The target was a GrpB domain protein from sordariomyceta, possibly a single domain of it: MTNTTPSRENIVKHYVFNPEKLERVSYRKVNPPLTIVEPDPTWPAQFELLKARILAALGPGTALFVHHVGSTSVPGLPAKAIVDIDLGVADVADEASYAPLLEAAGFQFLAREPLWWNHRFFCWDGDRERGLCPAHLHVWPPDSPEVVRHGIMKEWLATHADERELYARVKREAADRSNKERETMMQYNLRKEQVIREILERAFRHKGYLP

The starting design was a 94-residue minibinder: MLSEEERRRLKLERLVWFLMGLVEEFGGEAPDVEVTEEDAREFARELLEELSDEEIASLAEYMEHEGIGEFPEEFLEFLYNVYEEFIERVRERR

Modelled complex:
Amino acid sequence: MTNTTPSRENIVKHYVFNPEKLERVSYRKVNPPLTIVEPDPTWPAQFELLKARILAALGPGTALFVHHVGSTSVPGLPAKAIVDIDLGVADVADEASYAPLLEAAGFQFLAREPLWWNHRFFCWDGDRERGLCPAHLHVWPPDSPEVVRHGIMKEWLATHADERELYARVKREAADRSNKERETMMQYNLRKEQVIREILERAFRHKGYLP
Amino acid sequence: MLSEEERRRLKLERLVWFLMGLVEEFGGEAPDVEVTEEDAREFARELLEELSDEEIASLAEYMEHEGIGEFPEEFLEFLYNVYEEFIERVRERR
Repeated sequence: MTNTTPSRENIVKHYVFNPEKLERVSYRKVNPPLTIVEPDPTWPAQFELLKARILAALGPGTALFVHHVGSTSVPGLPAKAIVDIDLGVADVADEASYAPLLEAAGFQFLAREPLWWNHRFFCWDGDRERGLCPAHLHVWPPDSPEVVRHGIMKEWLATHADERELYARVKREAADRSNKERETMMQYNLRKEQVIREILERAFRHKGYLP
Repeated sequence: MLSEEERRRLKLERLVWFLMGLVEEFGGEAPDVEVTEEDAREFARELLEELSDEEIASLAEYMEHEGIGEFPEEFLEFLYNVYEEFIERVRERR
């Protein structure tokens, strides 16, 4: 059963992260960048290099898909310079079938998130001498609703400049903090999560997943 | 494989990275104090004595999952409390 489409209900459902249920595998050696930078037109080519590395490491038949996702996958979108990649495998729980191969290719296994559609999380530290930014590799079962959600968000931002500008603004803009009260700053950060959710819900309505 | 000293160093650098990320996230364009990496390192040493490995990892997950998942309001409030305590320590040292 390698080609199951997730339900519409699961696609539109917002996952709420539970840090108590994350299983730490290792600690990264190099911390990723923290700042939002202007769009770099080389990010798609950097993804293609990493895709080729992943496919070579895993050999034929293991990777069901390898997708460039997240902010660096959207042309013209300011982002932290981190390439996000979704990798689909038939049985995520069979880590021996892929994890040592990815590690030999330079990806470090960082964490398991069983409650987040059995997600596995790896990093790649980049290559400063070759100008390659770090990457985050997300391994999913083939029916993960998150893979569909990532694709919907990417397409929405790629084709809607106003949504792209809103997304960039909410991720980058400090709230008007002329009044630096705790409540105002907390409201802004909670609002940031709500704005991102609202962007996704508009994309879901456009695709017909919501009324 | 890693010595205990090297594990501690990596956790310290992870916490420094995390604290500077909180400044980016919660500090706004014109914070009332200038925050440096050395300030973060001083506070991170305190956190290393107070927090478990799991707690340290949890503090950093927000920065790693930006834009892919959502975080509970309670967790965001906790992060903001850590930020405020950090900034208070910087103010006290100025």

The site combined target loops, bearing Tyr15, Val16, Phe17, Arg28, Asn31 to Thr35 and Trp116, with a largely helical stretch from Lys171 to Leu200. The binder met it with helices 1, 3 and 4 and the loop joining the last two. All structures and changes in binding described here came from computation, not experiment. Each trial was made on, and compared with, the best design so far, called the parent.

Trial 1 combined G28S and L76I. In binder helix 1, Gly28 grazed target Ala174 and Arg177, while Leu76 in helix 4 rested on target Leu190. The predicted verdict on binding was steady, and the parent was kept. Ser28 made only glancing contacts, and Ile76 reached target Glu193 as well as Leu190. Binder Glu29 gained contacts while Tyr80 and Asn81 lost some, so the effects may have cancelled.

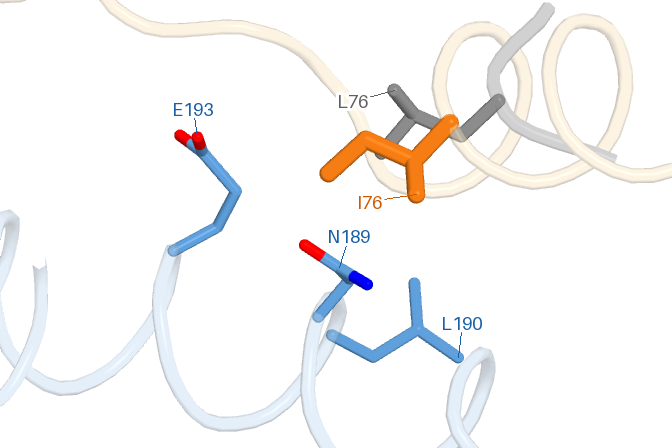
L76I beside target Asn189, Leu190 and Glu193, with the old side chain gray, the new one orange and target residues blue. These views use one predicted model apiece and draw its polar contacts as dashes; the text counts only contacts that most of the models share.

Trial 2 made W17T and G21W in helix 1. Trp17 lay against target Asn31, Pro32 and Leu34 and hydrogen-bonded to the Pro32 backbone, whereas Gly21 scarcely reached Leu34. With these swapped in, the binder ended up far weaker in prediction and could not be placed reliably. Losing the indole, adding bulk one turn along, or both could have been responsible.

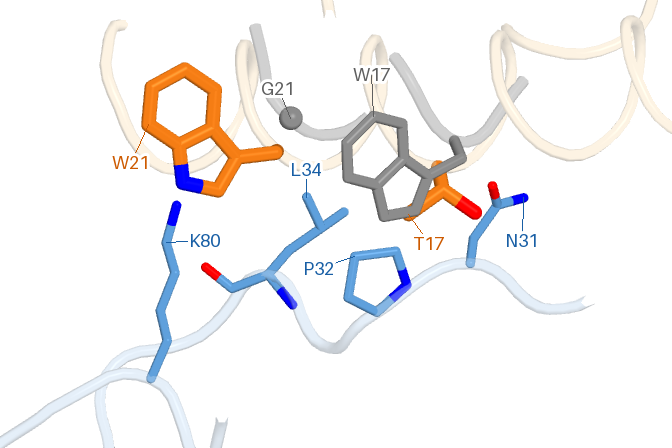
W17T and G21W laid onto the parent's pose, near target Asn31, Pro32 and Leu34.

Trial 3 paired W17R, at that same tryptophan, with I68E, at a loop isoleucine that touched target Trp116. What this variant did to modelled binding was reduce it sharply. No dependable structure emerged. Both mutations put a charge in place of hydrophobic packing, but their costs could not be separated.

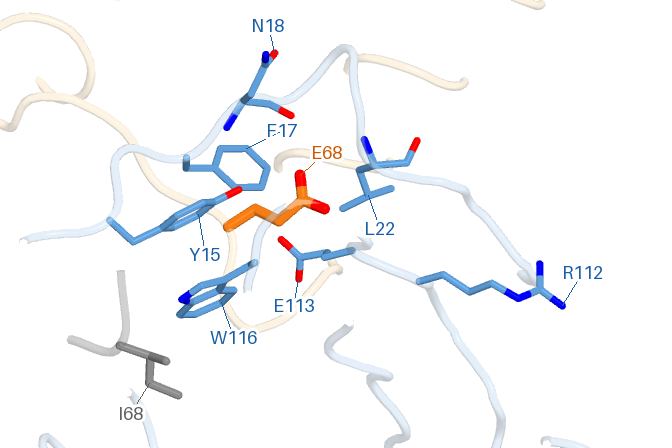
I68E laid onto the parent's pose, with target Tyr15, Phe17, Glu113 and Trp116.

Trial 4 joined W17M to F71V, which replaced a binder loop ring lying against target Phe17. The variant was predicted to be strongly affinity-lowering, and its placement was uncertain. Both replacements were hydrophobic, which suggested that at least one of these positions also needed aromatic size or shape.

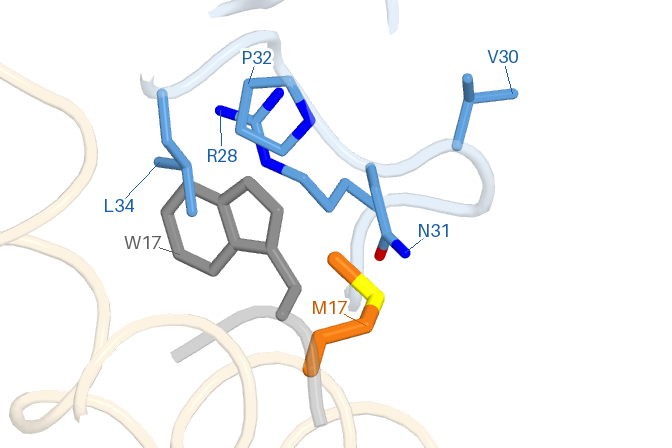
W17M with target Arg28, Asn31, Pro32 and Leu34.

Trial 5 introduced P72I and E73R where the binder's loop entered helix 4. Pro72 sat on target Val16, and Glu73 on target Leu190. Relative to the parent, the pair made a much poorer predicted binder. With no trustworthy pose, the loss could not be assigned to either the altered backbone or the reversed charge.

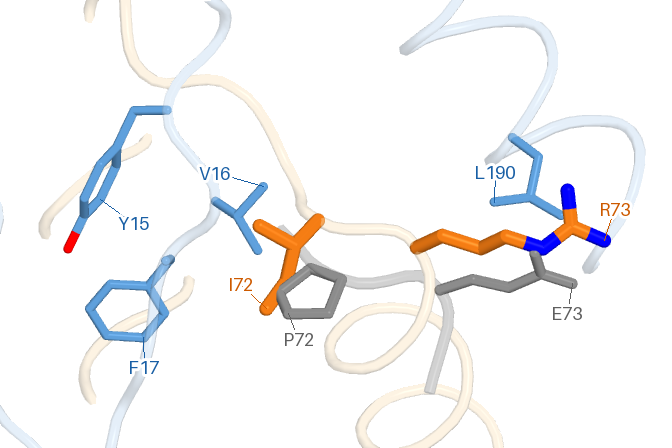
P72I and E73R with target Tyr15, Val16, Phe17 and Leu190.

Trial 6 tested W17Q alone, removing the indole from the target's Asn31 to Leu34 segment. The change hurt computed binding badly and left no reliable pose. Glutamine can donate a hydrogen bond but lacks a broad, flat face. Since the threonine, arginine and methionine variants lacked it too, the ring's packing probably mattered, though only this trial isolated the position.

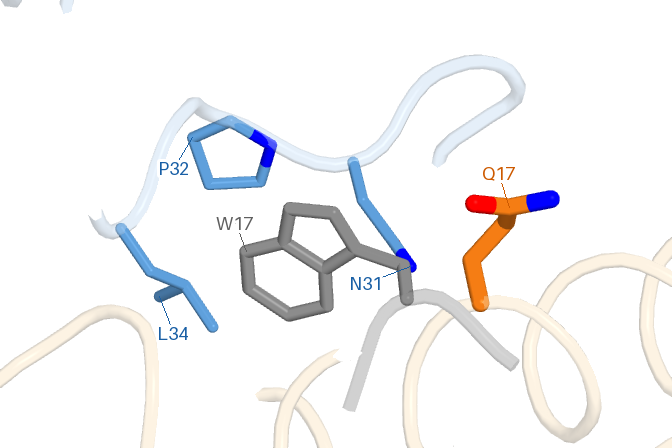
W17Q with target Asn31, Pro32 and Leu34.

Trial 7 made P72H, singling out the proline on target Val16. The predicted verdict was that binding worsened greatly, and the new contacts could not be established. Proline restricts the backbone as neither histidine nor isoleucine does, so it may have braced the loop where binder Glu70 formed backbone hydrogen bonds with target Tyr15 and Phe17.

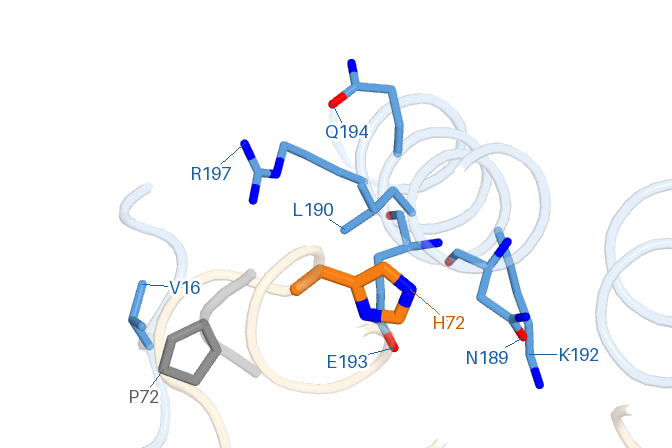
P72H laid onto the parent's pose, with target Val16, Leu190, Glu193 and Arg197.

Trial 8 made E25T in helix 1, where the glutamate formed a salt bridge with target Lys192. With threonine swapped in, the binder was expected to be weaker. Its pose was uncertain, but a short, neutral side chain could not have kept the salt bridge, and its branching may also have suited the helix less.

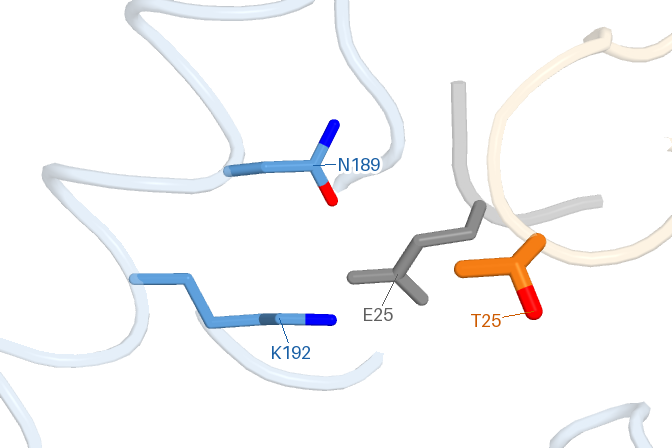
E25T with target Asn189 and Lys192.

Trial 9 made G21I, at the helix 1 glycine just within reach of target Leu34. The computed effect of this variant was to reduce binding, with no dependable placement. As with the tryptophan tried there earlier, a large side chain may have lacked room between the helix and the target.

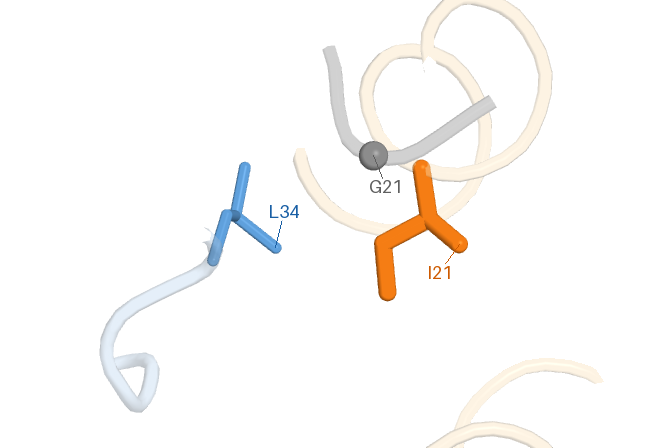
G21I with target Leu34.

Trial 10 made E64R in helix 3. Glu64 formed a salt bridge with target Arg28 and leaned on target Phe121. The variant was classed as affinity-lowering in prediction. No firm pose was available, but exchanging an attraction to Arg28 for a repulsion was a plausible cause.

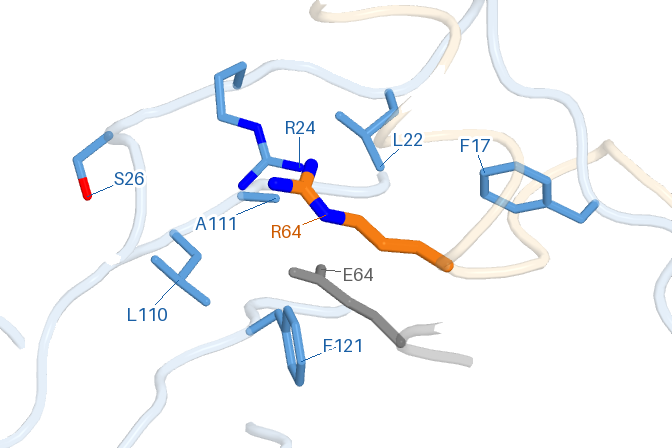
E64R laid onto the parent's pose, with target Phe17, Leu22, Arg24 and Phe121.

Trial 11 made E73G, removing the side chain that met target Leu190 at the start of helix 4. Relative to the parent, still the starting design, this gave a far poorer predicted binder whose position was unresolved. Lost packing or a looser helix could have explained it. Glutamate also favors the first turn of a helix more than glycine or arginine does.

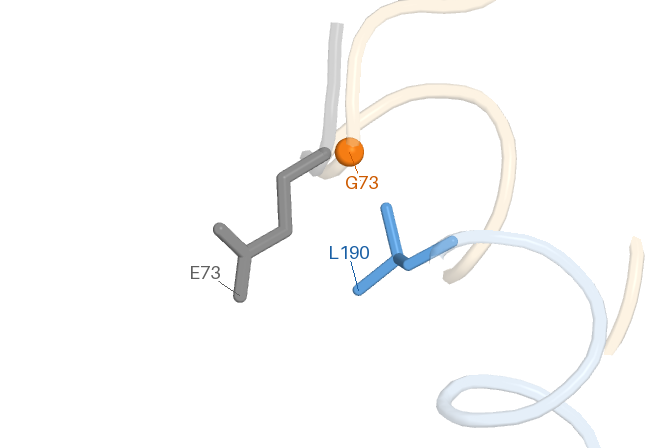
E73G with target Leu190.

Trial 12 made Y80E further along helix 4, where the tyrosine lay across target Arg182, Met185 and Met186. The change helped predicted binding greatly, and the variant became the parent. Glu80 kept contact with both methionines and hydrogen-bonded to the Met186 backbone. The whole pose shifted: binder Phe26 moved from target Asn189 to Ala174, binder Tyr62 and Met63 met target Asn189 and Leu34 respectively, and binder Ile68 left target Trp116. A slimmer side chain able to accept a backbone hydrogen bond may have let the binder settle more favorably.

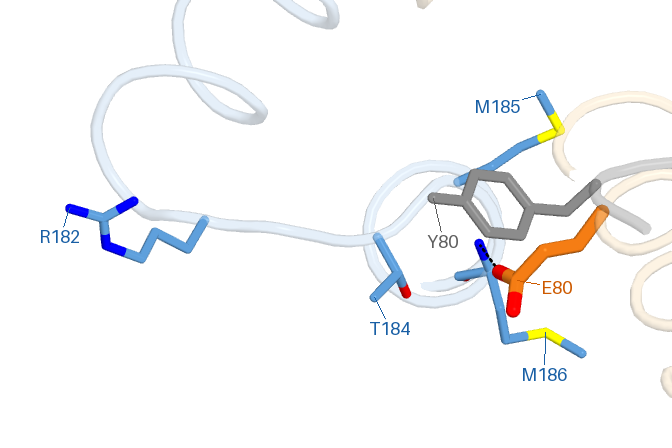
Y80E with target Arg182, Thr184, Met185 and Met186.

Trial 13 made E29F at the end of helix 1, where the glutamate only brushed target Asn179. The modelled verdict was improved binding, and the mutation was carried forward. Phe29 nestled against target Ala174, Thr184, Met185 and Tyr188, and its neighbor Gly28 gained a backbone hydrogen bond with Ala174. The ring probably covered a partly nonpolar patch that glutamate had left unused.

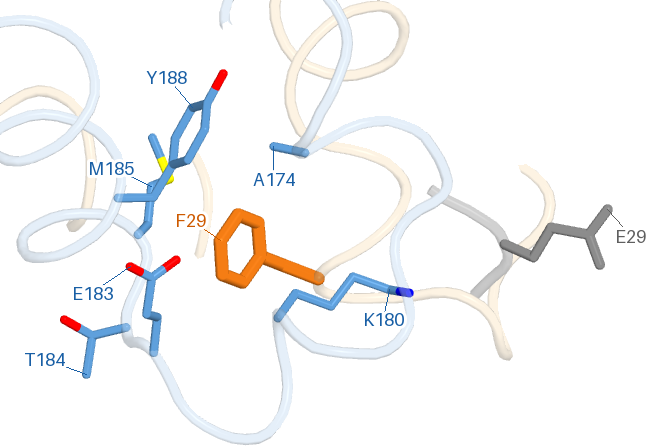
E29F, with the old binder laid onto the new pose, among target Ala174, Thr184, Met185 and Tyr188.

Trial 14 combined E61A in helix 3 with G69V in the following loop. In the parent, Glu61 touched target Phe17 and lay near the similarly charged target Glu113, while Gly69 skimmed target Tyr15 and Glu193. With both swapped in, the binder came out stronger in prediction and became the parent. Ala61 retained the Phe17 contact, Val69 lodged against target Tyr15 and Trp116, and binder His65 gained a hydrogen bond to Glu113. Relieved repulsion and added packing were both plausible, but neither mutation was tested alone.

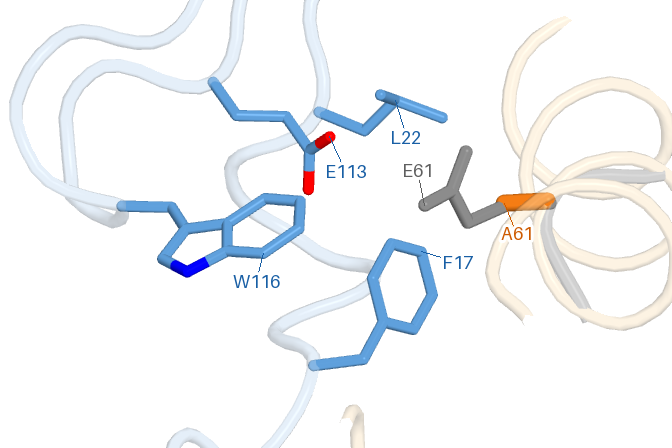
E61A with target Phe17, Leu22, Glu113 and Trp116.

Trial 15 combined M20V and I68E. Met20 in helix 1 made marginal contact with target Leu34, and Ile68 now rested on target Met153 and Leu200. What the variant did to predicted binding was essentially nothing, so the parent stayed. Val20 settled onto Leu34, whereas Glu68 only grazed target Trp116 and His150. A gain at one position may have offset a loss at the other. The result also hinted that W17R had been the larger problem in trial 3, although the parents differed.

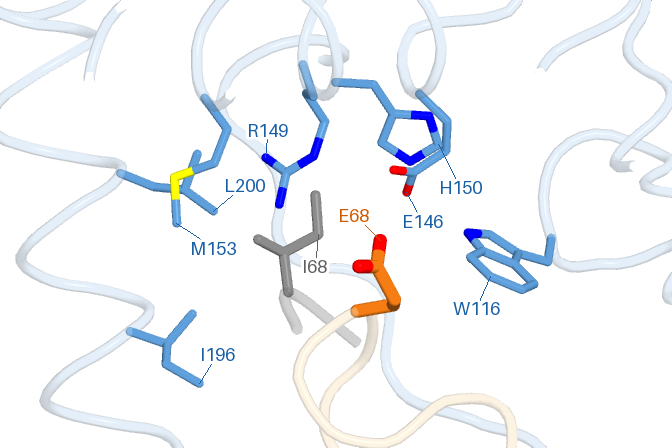
I68E with target Trp116, His150, Met153 and Leu200.

The best design overall came from trial 14. It carried E29F, E61A, G69V and Y80E, had a confidently modelled interface, and was predicted to bind far better than the start.

Its sequence was: MLSEEERRRLKLERLVWFLMGLVEEFGGFAPDVEVTEEDAREFARELLEELSDEEIASLAAYMEHEGIVEFPEEFLEFLENVYEEFIERVRERR

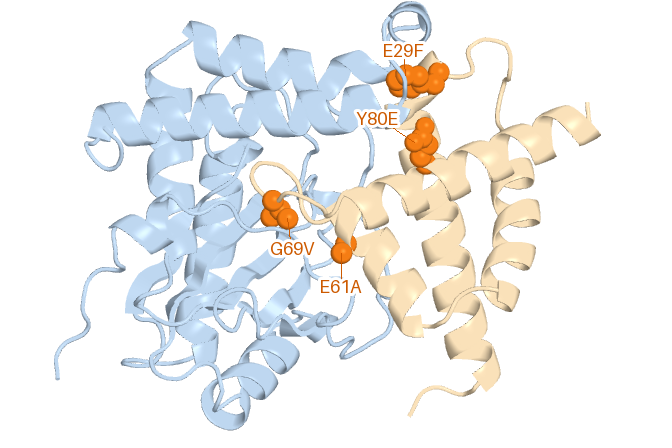
The final complex, with the target pale blue, the binder pale orange and the side chains changed by E29F, E61A, G69V and Y80E as orange spheres.

Taken together, the predictions favored two aromatic anchors on binder helix 1: tryptophan at 17, against target Asn31, Pro32 and Leu34, and phenylalanine at 29, against target Ala174, Met185 and Tyr188. They favored glutamates at binder positions 25 and 64, facing target Lys192 and Arg28, and glutamate over tyrosine at 80, beside target Met185. They also favored keeping binder Pro72 on target Val16 and binder Glu73 on target Leu190. Support for a small neutral residue at binder position 61, valine at 69 and phenylalanine at 71, around target Tyr15, Phe17 and Trp116, came only from paired mutations. The binder changes they argued against were replacing Trp17, adding bulk at 21, removing or reversing the salt-bridging charges at 25 and 64, and disturbing the junction between the loop and helix 4.